# A nanobody against a Propionibacteriales thioredoxin domain

The target is a thioredoxin domain-containing protein from Propionibacteriales, possibly one domain of a longer chain.

Target sequence: MTRLVAGLAAAALLLSACSTAEDEGAGGTAGFVGGDGSVTIIAPEERSEAPALEGETLDGETLSTADFAGQPLIINVWGSWCAPCRAEAPELVKSSEELEGTANFLGINTRDTVAAALAFERSFGIGYPSLHDPDGVLLLEFAQLPPKAIPSTVVIDAEGRVAARVLGEVSASTLKGIVEDVNAS

Starting nanobody: QVQLVESGGGLVQAGGSLRLSCTASGRTSSLQGMAWFRQAPGKERDRVSAINLKTGRTWYHDSVKGRFTISRDNAKNTVYLQMNSLKPEDTAVYYCAASENAGRKYYESYKYWGQGTQVTVSS

Folding the sequences together gives this model.
Amino acid sequence: MTRLVAGLAAAALLLSACSTAEDEGAGGTAGFVGGDGSVTIIAPEERSEAPALEGETLDGETLSTADFAGQPLIINVWGSWCAPCRAEAPELVKSSEELEGTANFLGINTRDTVAAALAFERSFGIGYPSLHDPDGVLLLEFAQLPPKAIPSTVVIDAEGRVAARVLGEVSASTLKGIVEDVNAS
Amino acid sequence: QVQLVESGGGLVQAGGSLRLSCTASGRTSSLQGMAWFRQAPGKERDRVSAINLKTGRTWYHDSVKGRFTISRDNAKNTVYLQMNSLKPEDTAVYYCAASENAGRKYYESYKYWGQGTQVTVSS
């Protein structure tokens, strides 16, 4: 009777220790949180020009990020080997369909084989292109991304400047909010 | 909305040529990409060629490179597929597709579709 009751009381005390702050901000701006995690929104006057990335897509097409100018561009860094990237993929597909005509999507497929990446795309129904970055060299051009930031998402505004960054998984609702903010500025 | 109407299909002997046309109407200024797909009996609908309407950049499936050419006439809101050196393996229903985003590659990701035009290449 006595030892089983003491065990339940200890479990209750562990639940009360969950009163710590939800998020720890990084990057020096107020985070925008859509319930999926931390978002860094960069004020228009603090935005810097994004690098122009050029490379081959998984289908062998030559593409540049400059080809998407005039609308917000959502860049998602992913790999087929990445479990959180698999969890995120349905949200990215949903977002890319909801934002058609409003924002463009481009993946950077890092440290992955073309065959595995294409199988991943087919499995989730990813319809937007990805640049193939097997050696991780395209990622080095982004000063705003820490090493090993997978998955991560960068939002480029219509003027070609880095406007937002999401480290970790992103939801369709968070991307919608970011794009609306970026298009309104 | 956007409507797509294909034309130019038909019967041709192997080694022959056909030119497919796809005319877009409606809210065409919103389009960023157009593509040709084909579907042979018992096969999935596969992308044959594509064109970025902003940059003019083109893409071709390896099976048609050097034989097929995609082009656009801006004044007519029309995209063409010139198909040369046709083979019996090119026999399929050819579909025009369009998207309001650049770089779409799978048929599930295209929003607008024509009804298709039959191409039959006899040996």

The site spans target D59 to Q71, E100 to N104, and E121 to P129, mixing acidic side chains, hydrophobic residues and loop backbone. All structures and effects here are model predictions, untested by experiment. Numbering is sequential along each chain, not an antibody scheme. Each design is compared with the parent sequence, the best so far, initially the starting nanobody, which has no reliable modelled pose.

## CDR2, CDR3 and the G127 loop

The R57N/R104Q/Y106W variant, modelled with the target, is seemingly a weaker binder. Neither it nor the parent sequence docks convincingly, so contacts cannot explain the difference. The mutations are dropped.

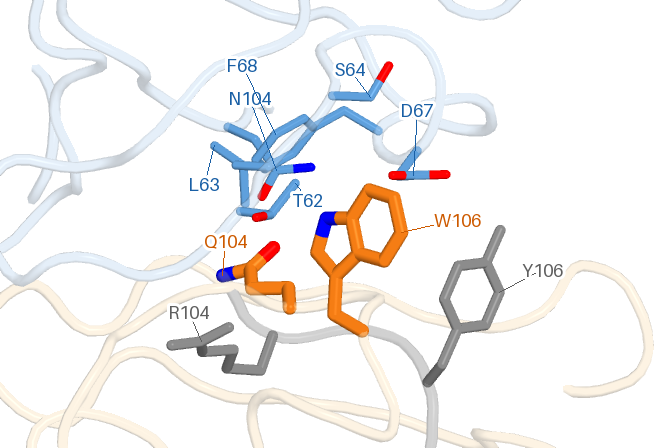
Binder Y106W and R104Q near target L63, D67 and F68, with the parent laid onto the new pose (old side chains gray, new orange, target blue). Each close-up shows one of several predicted models, with close polar atoms joined by dashes; the discussion ignores those that don't recur across predictions.

Incorporating R104M is predicted to boost affinity greatly. A credible pose emerges, with binder M104 in CDR3 resting against target G127 and Y128. A flexible, nonpolar side chain probably suits this glycine and aromatic surface better than charged arginine. This becomes the parent sequence.

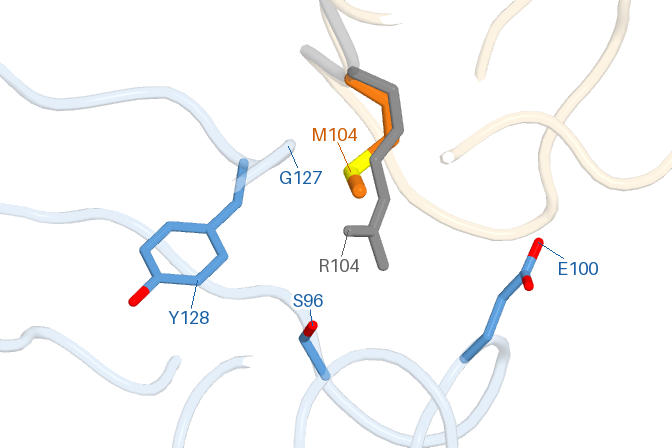
Binder R104M beside target G127 and Y128.

S109N, compared with the parent sequence, is predicted to preserve affinity. Serine only grazes target G127, whereas asparagine packs against it, as binder K105 and Y106 now do. The extra contact brings no clear benefit, and the parent sequence stays.

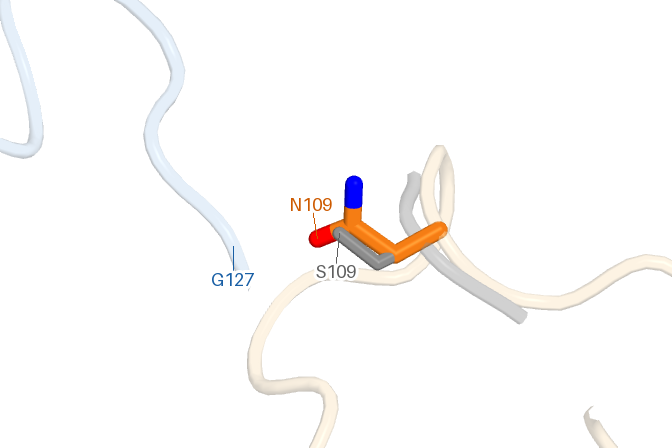
Binder S109N beside target G127.

N52V/G103K/S109R appears to impair modelled binding severely. Binder V52 meets target D67, R109 skims I126 and G127, and K103 forms a salt bridge with E121 while lying against Y128 and P129. However, the pose shifts, and binder residues 99 to 101 lose their contacts with target E100. Lysine may be too large for a place where glycine fitted, though no mutation is isolated. None is kept.

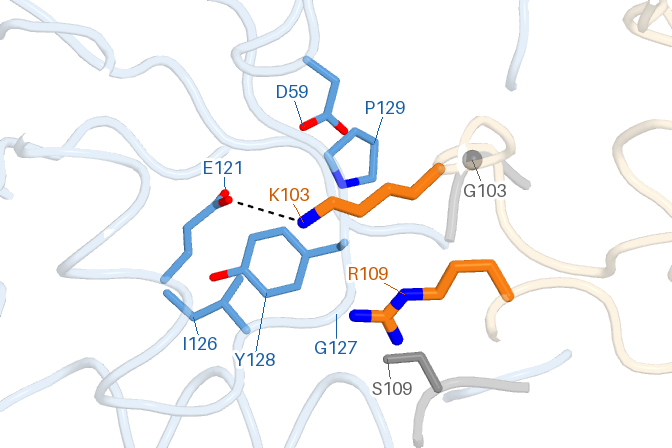
Binder G103K and S109R near target E121, G127, Y128 and P129.

## The E100 to N104 segment and its surroundings

The modelled E100L/A102V/S109N variant is seemingly a stronger binder. Binder E100 had sat close to the target's own E100; leucine removes that like-charge pairing and packs against target E100 and G101. Binder V102 keeps alanine's contact with target F68 and its backbone hydrogen bond to N104, and adds packing on N104. Binder N101 gains a hydrogen bond to that same asparagine, while Q32 and S99 each lose one to the target.

Since S109N alone changed little, relief of repulsion and fuller packing are the likelier causes. All three mutations enter the parent sequence.

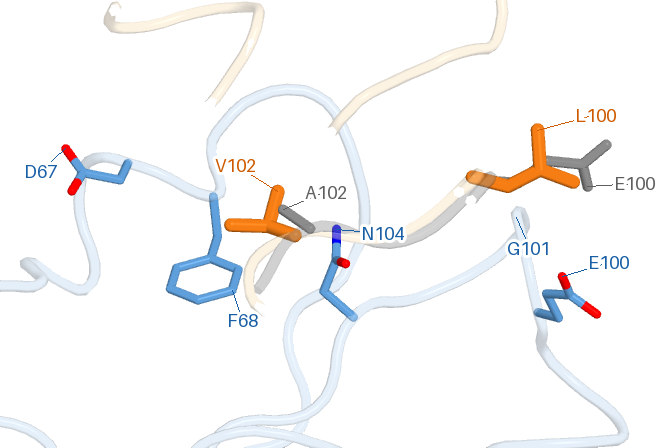
Binder A102V and E100L near target F68, E100, G101 and N104.

Incorporating R57Q/N101Y/Y106L is expected to reduce affinity sharply. No reliable pose remains. In the parent sequence, binder R57 pairs with target D67, Y106 lies on G127, and N101 hydrogen bonds to N104 and the backbone of G101 and A103. Tyrosine probably cannot reproduce that compact amide network, but any of the changes could contribute. They are discarded.

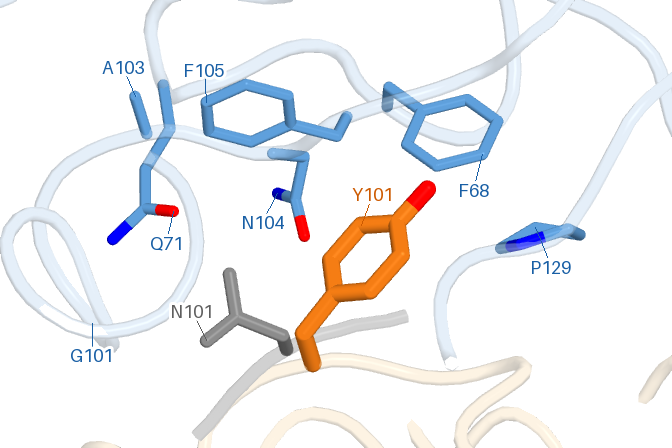
Binder N101Y, laid onto the parent's pose, near target G101, A103 and N104.

R57N/W59N/K105Y, relative to the parent sequence, is predicted to reduce affinity greatly. The defined pose disappears here too. Besides the arginine's salt bridge, the mutations remove binder W59, which covers target E61 and hydrogen bonds to the D59 backbone, and binder K105, which pairs with E121. Losing anchors in both CDR2 and CDR3 may be too much, and the parent sequence is retained.

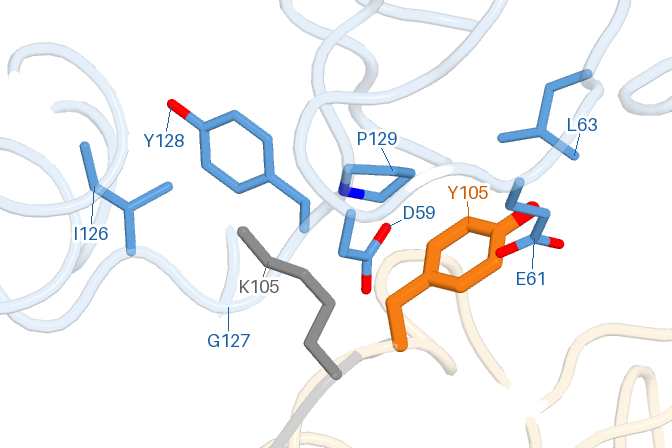
Binder K105Y, laid onto the parent's pose, near target I126, G127 and Y128.

Y107E appears to improve binding in the model. Neither residue at this CDR3 position touches the target consistently. Binder Q32 regains its hydrogen bond to target N104, but the contacts offer no direct explanation. The mutation is carried forward.

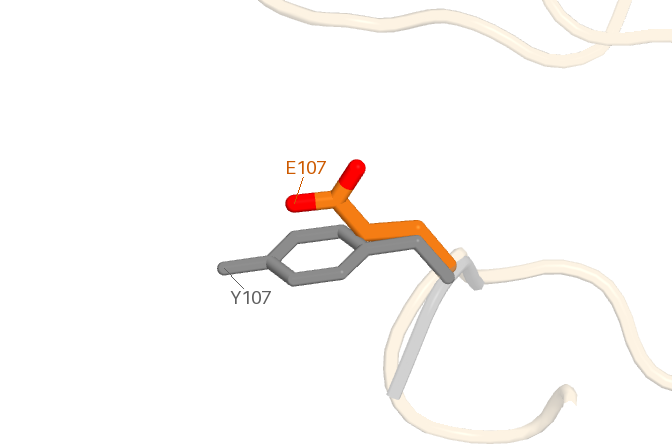
Binder Y107E, with no target residue close enough to draw.

The L100M/N101Q/N109D variant, modelled in complex, is seemingly a much weaker binder. Binder M100 packs much as leucine did, and D109 lies against target G127. Binder Q101, one methylene longer than asparagine, trades the old hydrogen bonds for one to the target F105 backbone and packs on F68, N104 and F105. Binder V102 loses its backbone bond, and T55 and R57 stop packing on target D67. The longer amide may push the loop out of register. The set is dropped.

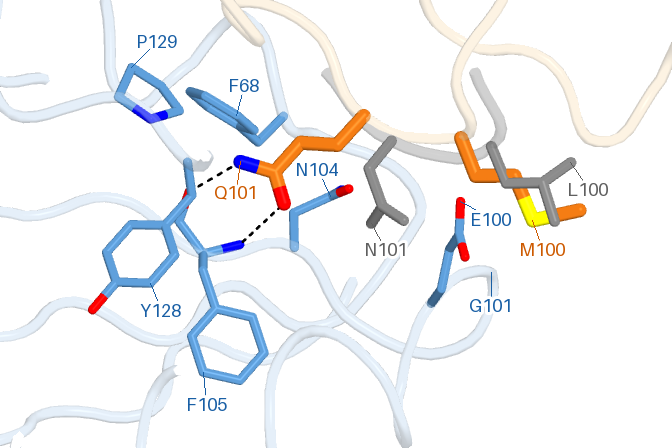
Binder N101Q and L100M near target F68, E100, N104 and F105.

## Around target D67

Incorporating G33D/T55V/T58N is predicted to boost affinity. Binder position 33, in CDR1, makes no steady contact before or after. In CDR2, V55 packs on target D67 as threonine did, and position 58 still only brushes E61. Binder Q32 loses its hydrogen bonds to target Q71 and N104, and binder R47 its salt bridge with D59, so the contacts do not account for the gain. This is the new parent sequence.

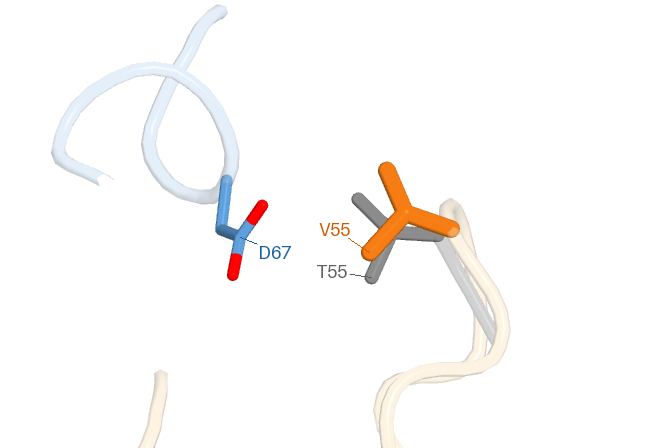
Binder T55V beside target D67.

R57N, compared with the parent sequence, is predicted to leave affinity about the same. Arginine reaches across target T62 and L63, bonds to the T62 backbone and forms a salt bridge with D67. Asparagine offers just a hydrogen bond to D67, which apparently suffices. This suggests that R57N was not the main problem in the earlier combinations. The parent sequence is unchanged.

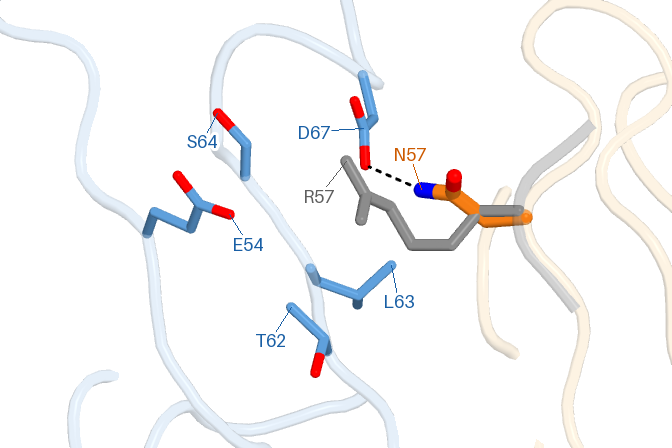
Binder R57N near target T62, L63 and D67.

R57P/N101L/K105L appears to impair predicted binding heavily. No dependable pose is found. Proline cannot donate a hydrogen bond to target D67, leucine at binder 101 lacks the amide, and leucine at 105 cannot pair with target E121. Their separate costs are unknown, and none is adopted.

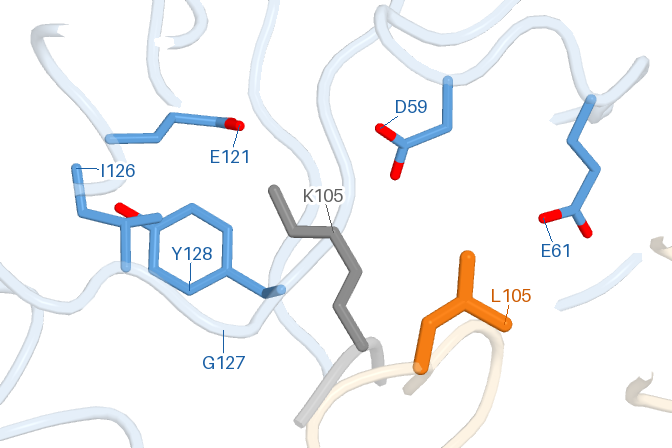
Binder K105L, laid onto the parent's pose, near target E121, G127 and Y128.

The modelled V55T/R57T variant is seemingly a stronger binder. Restoring threonine at binder 55 adds a hydrogen bond to target D67 while keeping the packing. Binder T57 gives up arginine's salt bridge and reach, but also bonds to and packs on D67. Two short hydroxyl side chains plausibly hold this carboxylate well, with little flexibility to lose. Both join the parent sequence.

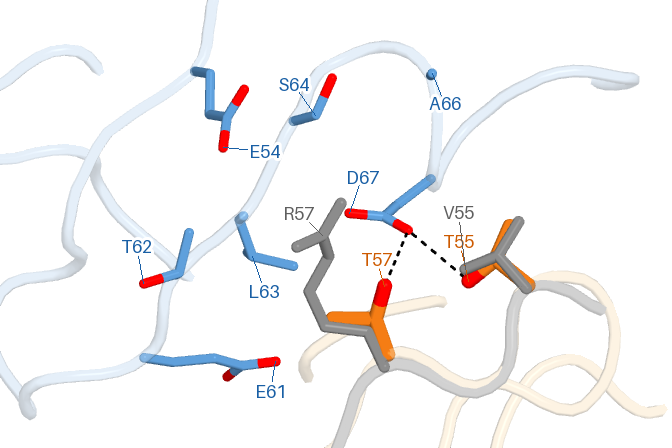
Binder R57T and V55T near target T62, L63 and D67.

## CDR3 at F68 and N104

Incorporating N101Y/V102G/G103D is expected to reduce affinity drastically. The complex no longer takes a reliable pose. The mutations remove binder N101's amide and V102's packing on target F68 and N104, and place a charge where glycine skirted G127 and P129. Together they probably disrupt the loop's fit, and they are set aside.

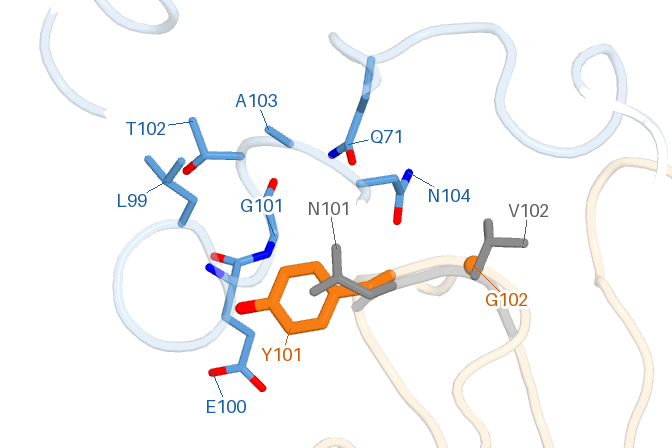
Binder N101Y and V102G, laid onto the parent's pose, near target G101, A103 and N104.

V102Y, compared with the parent sequence, is predicted to reduce affinity greatly. Tyrosine keeps the backbone bond to target N104, packs on L63, D67 and F68, and hydrogen bonds to E61. Binder Q32 also recovers its bonds to the target. Yet binder T55 and T57 both lose their hydrogen bonds to D67, suggesting that the ring crowds out CDR2. Valine stays.

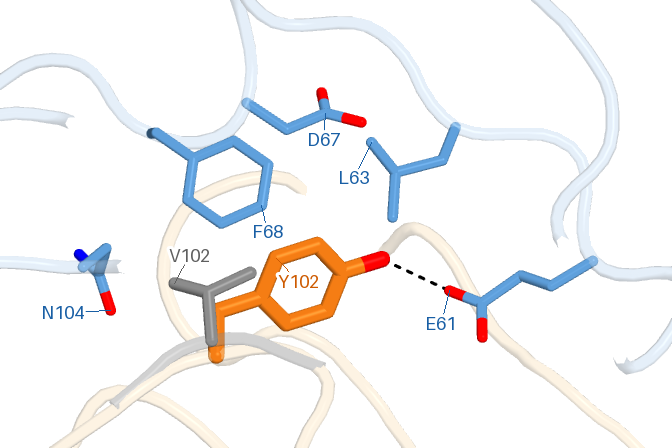
Binder V102Y among target E61, L63, D67, F68 and N104.

## The whole interface

The best design is the one produced by V55T/R57T. It carries G33D, R57T, T58N, E100L, A102V, R104M, Y107E and S109N, has a confidently modelled interface, and is predicted to bind far better than the starting nanobody.

Final nanobody: QVQLVESGGGLVQAGGSLRLSCTASGRTSSLQDMAWFRQAPGKERDRVSAINLKTGTNWYHDSVKGRFTISRDNAKNTVYLQMNSLKPEDTAVYYCAASLNVGMKYEENYKYWGQGTQVTVSS

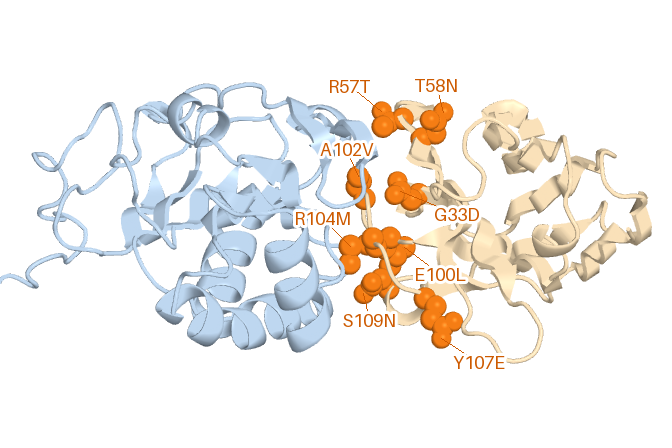
The final complex, with target pale blue, binder pale orange and side chains that differ from the start as orange spheres.

The predictions favor a nonpolar methionine at binder 104 against target G127 and Y128, the clearest single gain. They also favor uncharged leucine at 100 beside target E100, asparagine at 101 for the G101 to N104 segment, and a small hydrophobic residue at 102 against F68. In CDR2, they favor short hydrogen-bond donors at 55 and 57 around target D67, where a positive charge is unnecessary.

Binder N52 on the target D67 backbone, W59 on E61, K105 paired with E121, Y106 on I126 and G127, and glycine at 103 look worth keeping, although each was changed only in combination. The models argue against bulk at binder 102, and less directly against larger residues at 101 and 103 or an acid facing target E100. New contacts seem a poor trade when they displace the hydrogen bonds holding the two loops on the target.